# Substitutions in a minibinder against a bacterial nucleotide kinase

An exposed leucine on a helix of the target, a bacterial nucleotide kinase, sits between the two helices of a 74-residue minibinder. These structures and effects are computational: prediction, not an assay, decides each outcome.

Target sequence: MKNLVVIGGPKGVGKSAVCRELLSRIDKAVWLDGDWCWLMHPWQVTNETQAMVERNIIVLLRNYLACSAYETIIFDWVLHSELIVRTILSGLQDLECRLTRVSLVCTPEELRARLIADARPPSALDEGVLRLPLYQALDAPCLDTTGLTVSQVVDRVQEMIRTGSKHS

Starting binder: QDPARREAIERIYRKIRTFEKAFREFLKAIAPLLPNLPPESRERIVEIAARIAIEFYNEFAERIRRELEDLERQ

Structure prediction before any mutation:
Amino acid sequence: MKNLVVIGGPKGVGKSAVCRELLSRIDKAVWLDGDWCWLMHPWQVTNETQAMVERNIIVLLRNYLACSAYETIIFDWVLHSELIVRTILSGLQDLECRLTRVSLVCTPEELRARLIADARPPSALDEGVLRLPLYQALDAPCLDTTGLTVSQVVDRVQEMIRTGSKHS
Amino acid sequence: QDPARREAIERIYRKIRTFEKAFREFLKAIAPLLPNLPPESRERIVEIAARIAIEFYNEFAERIRRELEDLERQ
């Protein structure tokens, strides 16, 4: 049975760094970042483009889950909405896998500092920080990354993969 | 009357309470910082916070609708 690892969290919290290191530690793993499906020009957010991106994410995850070369699929995206997660997971419901979900969070002050280091504009800093409470209401546990190194966060995520998954 | 429906609705209700507590605590933490910001920045923060709260409640209305539809299909 394959593992599907879903990692949420606001921009700037370190999802990409965590997923990159997690990928290097797990044999037979593949990684999809949902933002890769938004690499387009011009960048346009409409009902049609959102639906297309969600379908493309589902298609990629289905292909990874079907490929015998890989046993662990890592998917990361902002995922501040349970409805978005449920839409993606419903597109995979006919495939057997063990699901692990986690949201990476930190204090508002730490996230703001990380976003400044990423040279994000002030309005993006405010929106990202103000969305932090949304993660408390998701059906996924929050992992507080404040003061942790990437390696320490990855240790915690691997523990969750080993101990806290659904059985189907 | 339906135990499965009651539990599904109760799970949603607990999530609403969790968000409201977290959001209230977050707003209390940022409120002292607002007077030191330019008026445009204060207005932007208030607007974004209100929009996030509206988005949250709209999402939960949709989750209630979908949970009831799933139970009807049983």
């Amino acid at each position: 049975m394959k593992n599907l690892v879903v990692i949420g969290g606001p921009k700037g919290v370190g999802k990409s760094a965590v997923c990159r290191e997690l990928l290097s530690r797990i044999d037979k793993a593949v990684w999809l970042d949902g933002d890769w499906c938004w690499l387009m020009h011009p960048w346009q957010v409409t009902n049609e483009t959102q639906a297309m991106v969600e379908r493309n994410i589902i298609v990629l995850l289905r292909n990874y889950l079907a490929c015998s070369a890989y046993e662990t699929i890592i998917f990361d995206w902002v995922l501040h909405s349970e409805l978005i997660v449920r839409t993606i997971l419903s597109g995979l419901q006919d495939l057997e896998c063990r699901l692990t979900r986690v949201s990476l969070v930190c204090t508002p002050e730490e996230l703001r500092a990380r976003l400044i280091a990423d040279a994000r504009p002030p309005s993006a800093l405010d929106e990202g920080v103000l969305r932090l409470p949304l993660y408390q209401a998701l059906d996924a546990p929050c992992l507080d990354t404040t003061g942790l190194t990437v390696s320490q966060v990855v240790d915690r995520v691997q523990e969750m993969i080993r101990t806290g998954s659904k059985h189907s | 009357q339906d135990p499965a429906r009651r539990e599904a609705i109760e799970r949603i209700y607990r999530k609403i309470r969790t968000f409201e507590k977290a959001f209230r605590e977050f707003l209390k933490a940022i409120a002292p910082l607002l007077p030191n910001l330019p008026p445009e920045s204060r207005e932007r923060i208030v607007e974004i916070a209100a929009r996030i709260a509206i988005e949250f409640y709209n999402e939960f209305a949709e989750r209630i609708r979908r949970e009831l539809e799933d139970l009807e299909r049983q």

That leucine, L130, forms a nonpolar patch with target P133, L134 and A137, bordered by the charged E127, R131 and D139. Nearby lie S81, E82, L83 and R86. Throughout, residues numbered 80 or higher are the target's, and lower numbers are the binder's. Each step modifies the reference, meaning the best design so far, and is compared with it.

## Step 1. I45W+I52F

For I45W+I52F, the prediction is much looser binding than the reference. On helix 2, I45 packs against target L130, and I52 against L130, R131 and L134. Aromatic rings may crowd this patch, but the variant cannot be placed reliably, and neither substitution is tested alone. The starting design remains the reference.

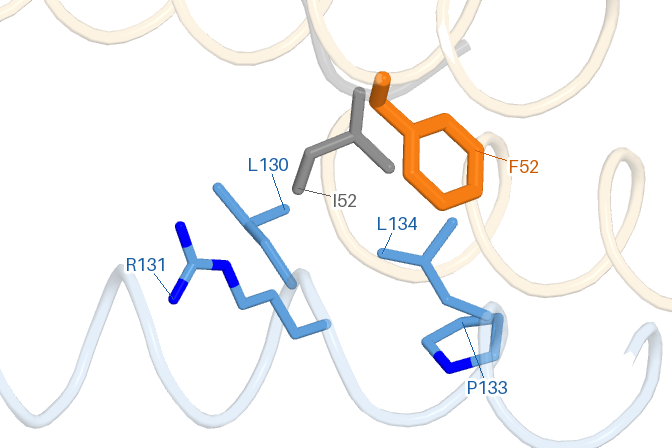
I52F beside target L130, R131, P133 and L134, with the old side chain gray, the new one orange and the target's residues blue. The close-ups each come from a single predicted structure, whose polar contacts are dashed; the text goes by what most predictions agree on, which may be fewer bonds.

## Step 2. K15R+F56L

The K15R+F56L variant is expected to bind less avidly than the reference. K15, on helix 1, touches target A137 and hydrogen-bonds to the L138 backbone, while F56, on helix 2, covers L134 and A137. Arginine keeps the charge but changes the geometry, and leucine offers less nonpolar surface. Either could matter, since the variant's pose is uncertain. Neither is kept.

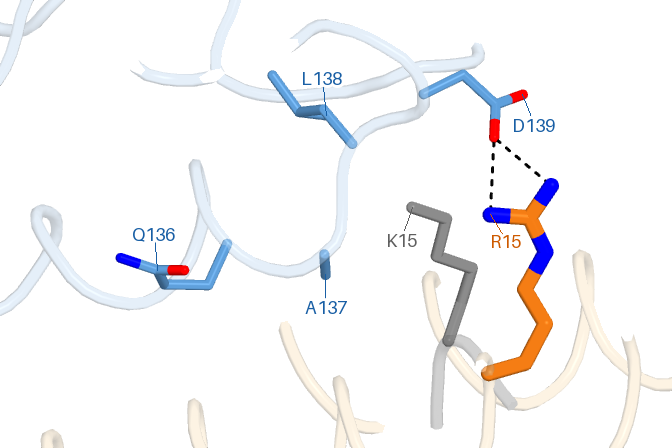
K15R with target Q136, A137, L138 and D139.

## Step 3. E55N+E59M

E55N+E59M is predicted to make the binder far less potent. Both glutamates are on helix 2: E55 forms a salt bridge with target R131, and E59 hydrogen-bonds to S81 and the backbone of E82 and L83. Asparagine lacks the charge and methionine the oxygens for these interactions, which may explain why no dependable complex emerges. Both glutamates stay.

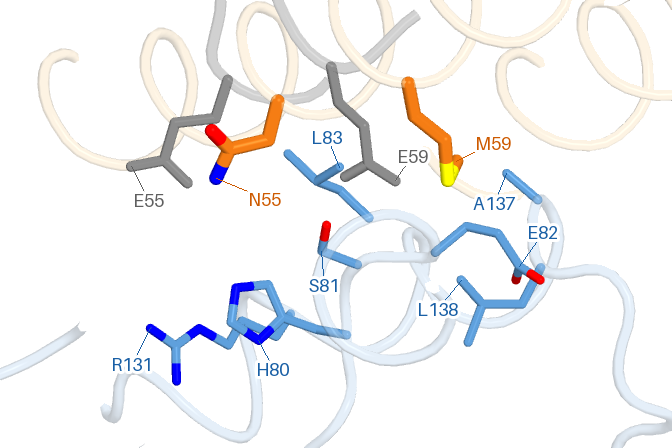
E59M and E55N with target S81, E82, L83 and R131.

## Step 4. E62Q

With E62Q, the binder is modelled to bind less avidly. E62, on helix 2, rests against target L83, and the variant has no well-defined pose. Glutamine is nearly the same size, so this contact does not explain the decline. E62 is retained.

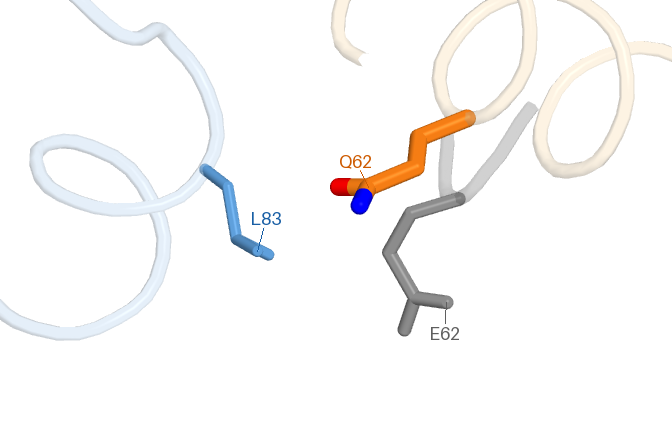
E62Q beside target L83.

## Step 5. R63L+E72A

For R63L+E72A, the prediction is tighter binding than the reference. R63, on helix 2, bridges to target D139 but lies close to the like-charged R86. L63 gives up the bridge, keeps the packing on E82 and L83, and adds packing on R86. Relief of repulsion is a plausible benefit. Position 72 makes no lasting target contact in either form, though an indirect contribution is possible. This variant becomes the reference.

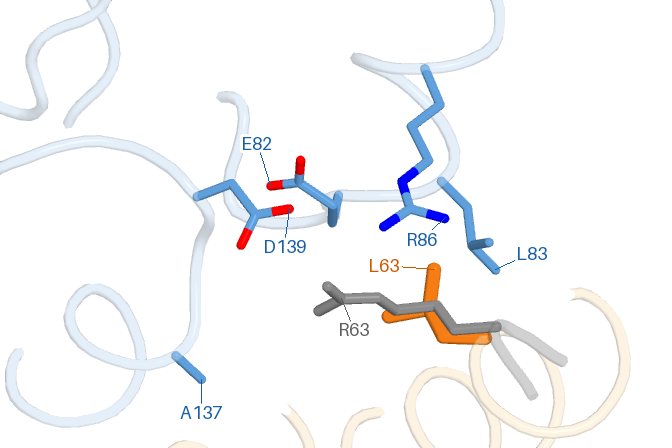
R63L among target E82, L83, R86 and D139.

## Step 6. R66Q

The R66Q variant is expected to bind more avidly than the reference. R66, on helix 2, lies against target L83, whereas Q66 hydrogen-bonds to R86. A neutral amide that accepts a hydrogen bond probably suits this arginine better than another positive charge does. R66Q is carried forward.

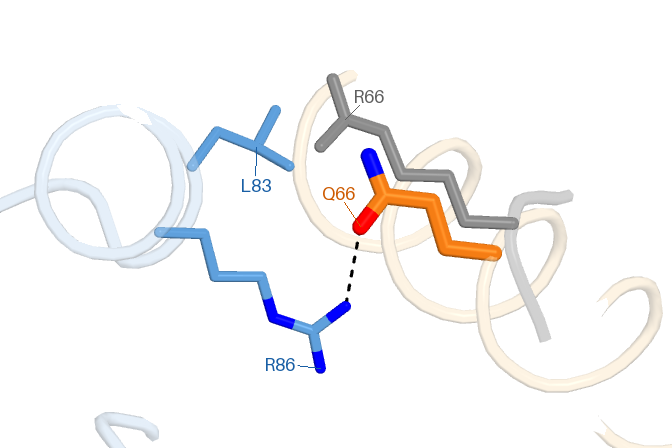
R66Q with target L83 and R86.

## Step 7. E67Q

E67Q is predicted to render the binder much less potent. In the current reference, E67 on helix 2 forms a salt bridge with target R86. Q67 holds no stable contact, and helix 1 loses some packing on L134 and A137. Because size hardly changes, the negative charge appears to be what matters. E67 stays.

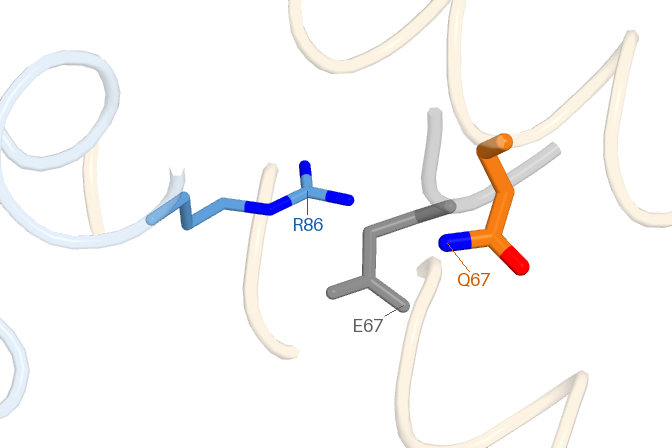
E67Q beside target R86.

## Step 8. F23M+R51S

With F23M+R51S, the binder is modelled to bind far less avidly. F23, on helix 1, only grazes target L134, while R51, on helix 2, pairs with E127 despite the nearby R131. Neither replacement maintains contact with the target. The lost salt bridge is a likely cost, although F23 may also support the binder's fold. The pair is discarded.

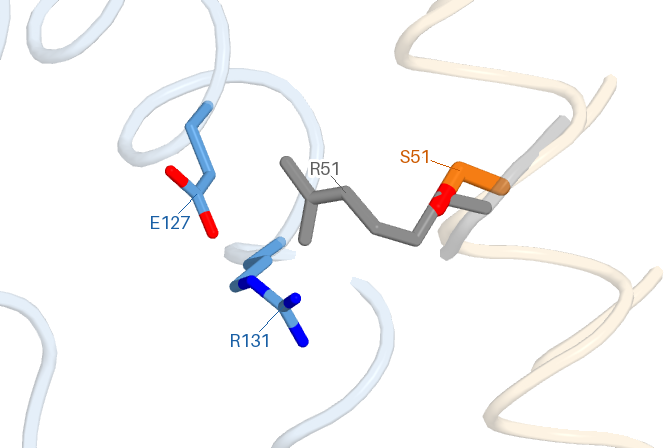
R51S with target E127 and R131.

## Step 9. E25W+F26Y

For E25W+F26Y, the prediction is much looser binding than the reference. On helix 1, W25 touches target P133 just as E25 does. Y26 keeps the contact of F26 with L130 but trades L134 for P133, and A22 also loses L134. A hydroxyl may fit poorly in this nonpolar patch, though the tryptophan could share responsibility. The reference is unchanged.

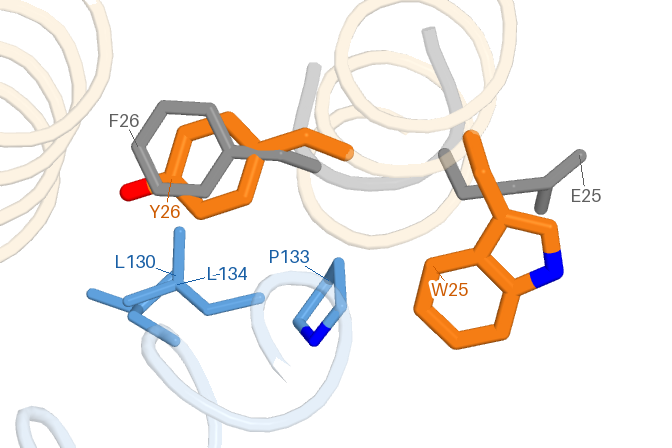
F26Y and E25W against target L130, P133 and L134.

## Step 10. I45K+E67W

The I45K+E67W variant is expected to bind far less avidly than the reference. I45 now packs against target D126, and E67 pairs with R86. Lysine might complement D126, but no trustworthy pose shows this. Tryptophan removes the charge at 67, which step 7 suggests could suffice for the decline. Neither substitution is adopted.

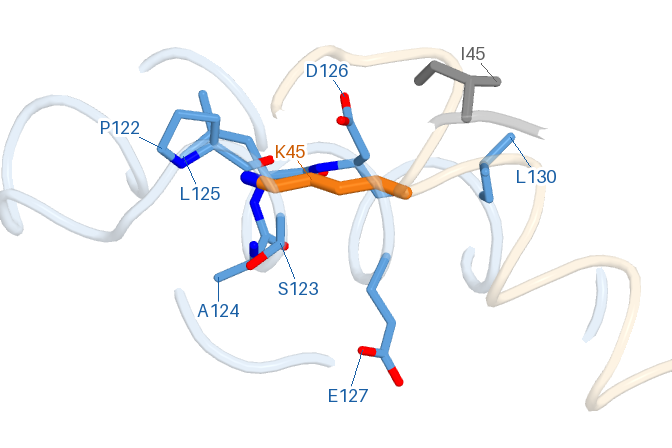
I45K, laid onto the earlier design's pose, near target D126, E127 and L130.

## Step 11. T18R+A29L

T18R+A29L is predicted to make the binder more potent. On helix 1, T18 only brushes target Q136 and A137, and A29 hardly reaches L130. R18 packs on A137 and forms a salt bridge with D139, while L29 meets P108, V129, L130 and P133. Both longer side chains seem to match their surroundings, though their shares cannot be separated. The pair enters the reference.

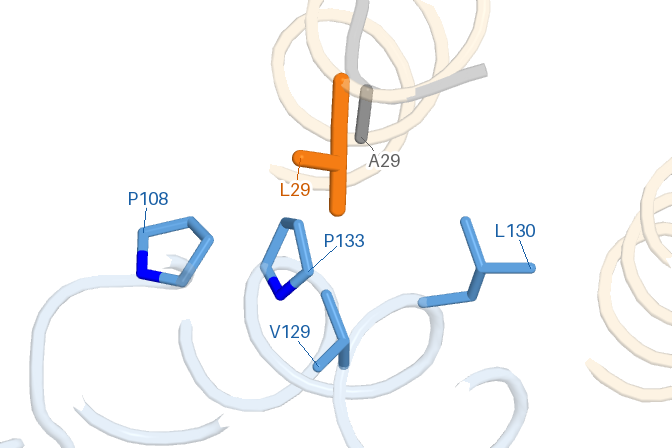
A29L among target P108, V129, L130 and P133.

## Step 12. F26P+E59Q

With F26P+E59Q, the binder is modelled to bind much less avidly. Proline removes the ring that covers target L130 and L134 and probably distorts helix 1. Glutamine removes the charge that E59 presents to S81 and the adjoining backbone. The variant's placement is unreliable, so either may be responsible. Both are dropped.

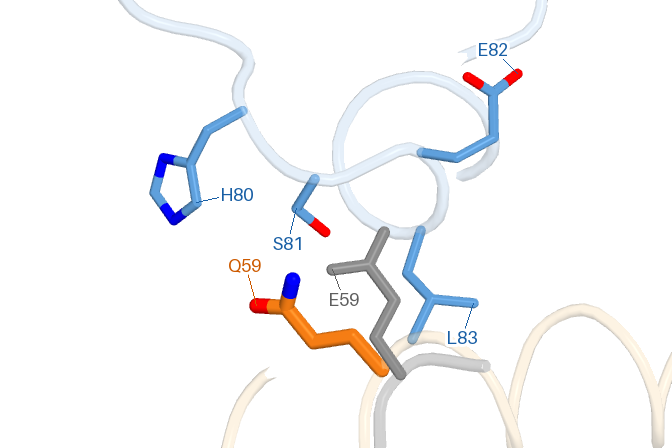
E59Q, laid onto the earlier design's pose, near target S81, E82 and L83.

## Step 13. L29I+I48R

For L29I+I48R, the prediction is far looser binding than the reference. I29 keeps target P108 but loses V129, L130 and P133, perhaps because its earlier branch point changes its reach. On helix 2, I48 packs against S123, E127 and L130. R48 retains L130 and forms a salt bridge with E127, yet this apparently cannot offset the lost packing. The reference stands.

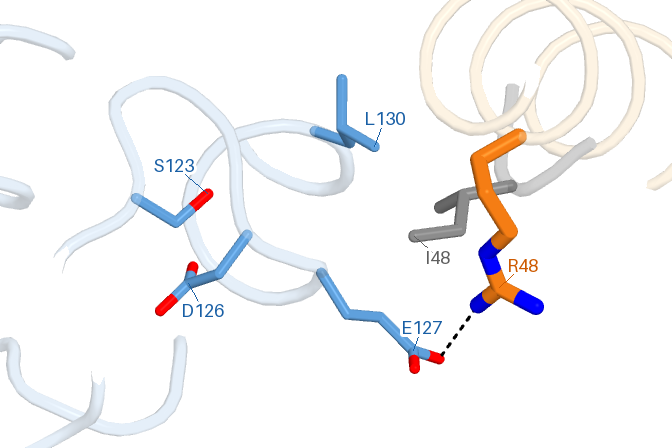
I48R with target S123, E127 and L130.

## Step 14. E25K+I52K

The E25K+I52K variant is expected to bind much less avidly than the reference. E25 lies at the rim, scarcely touching target P133 and Q136, whereas I52 packs against E127, L130 and R131. Lysine at 52 would put a positive charge beside both L130 and R131, making it the likelier cause, but no clear pose supports this inference. Neither is retained.

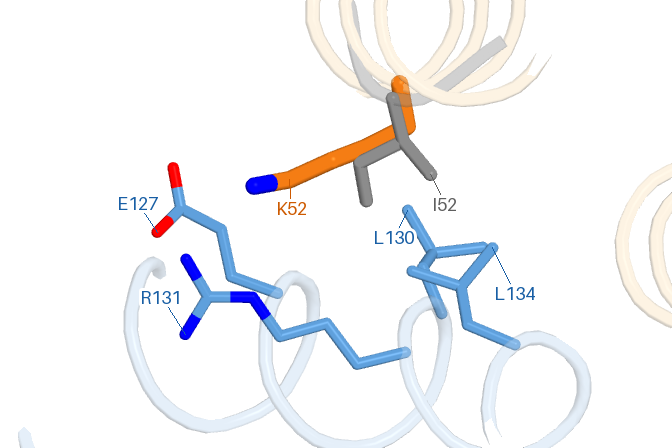
I52K among target E127, L130, R131 and L134.

## Step 15. A22V+E25D

A22V+E25D is predicted to render the binder far less potent. A22, on helix 1, fits against target L134, Q136 and A137. V22 adds P133, but F26 loses L130 and L134, and L29 loses V129. D25 remains marginal at P133. Valine may wedge the helix away, and both replacements favor helices less than the originals. The pair is set aside.

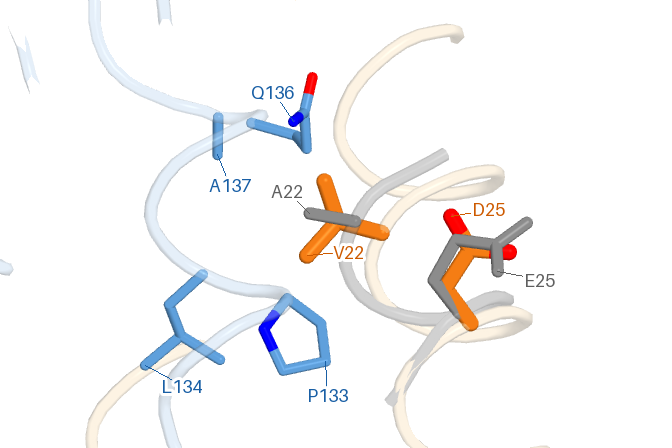
A22V and E25D with target P133, L134, Q136 and A137.

## Step 16. E25A+P32R

With E25A+P32R, the binder is modelled to bind more avidly. A25, like E25, only skims target P133 and Q136. P32, on helix 1, has no persistent contact, whereas R32 forms a salt bridge with E109. Binder D70 also gains one with R86. The new charge pairs plausibly help, although alanine's helix preference may contribute. This variant becomes the reference.

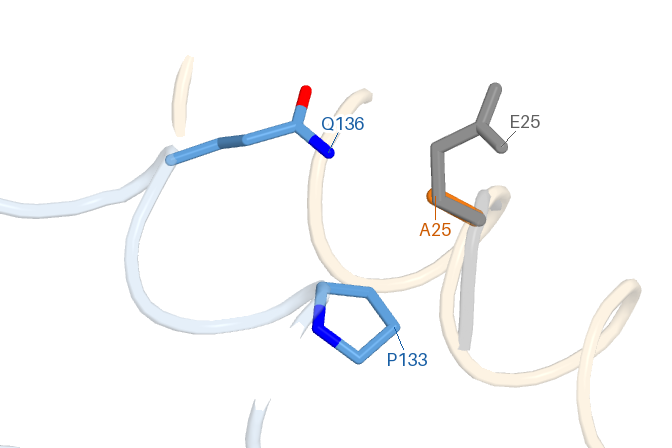
E25A beside target P133 and Q136.

## Step 17. A22L

For A22L, the prediction is much looser binding than the reference. L22 keeps only target A137, losing L134 and Q136. F26 also loses L134, and the bridge from D70 to R86 disappears. Together with step 15, this single substitution suggests that there is little room at position 22. Alanine stays.

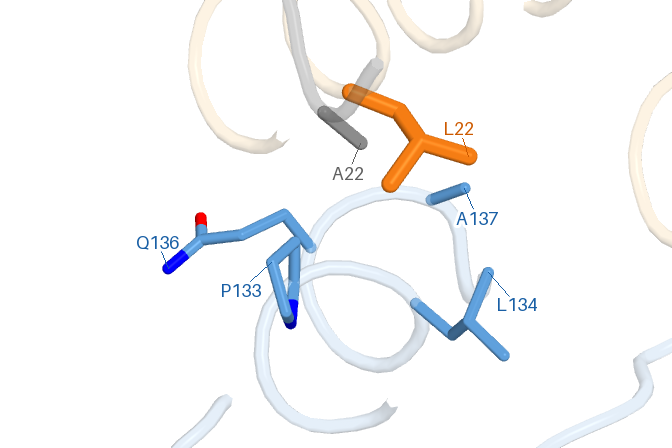
A22L with target P133, L134, Q136 and A137.

## The final design and what the target favors

The best design is that of step 16, carrying T18R+E25A+A29L+P32R+R63L+R66Q+E72A. Its modelled interface is well defined, and it is predicted to bind far more strongly than the starting design.

Final binder: QDPARREAIERIYRKIRRFEKAFRAFLKLIARLLPNLPPESRERIVEIAARIAIEFYNEFAELIRQELEDLARQ

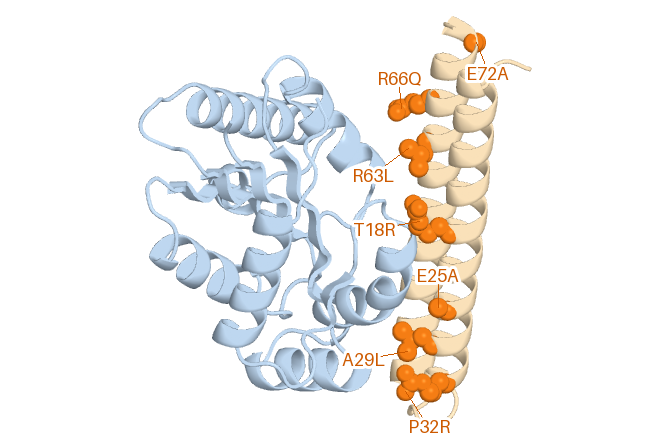
The whole final complex, with the target pale blue, the binder pale orange and side chains that differ from the start as orange spheres.

The predictions favor closely fitted nonpolar side chains over target L130, P133, L134 and A137: a small A22, aromatic F26 and F56, leucine at 29, and isoleucines at 45, 48 and 52. Around this patch they favor complementary charges, with binder K15 and R18 facing D139, R32 facing E109, R44 facing D126, R51 facing E127 and E55 facing R131. E59 hydrogen-bonds to S81, and E62 rests on L83. Near target R86, the favored arrangement is neutral L63 and Q66 with acidic E67 and D70.

The predictions argue against enlarging position 22, neutralizing E62 or E67, and keeping arginine at 66, near R86. They also disfavor aromatic or charged replacements for the three isoleucines, and the loss of F26, R51 or E59, although this evidence comes only from paired substitutions.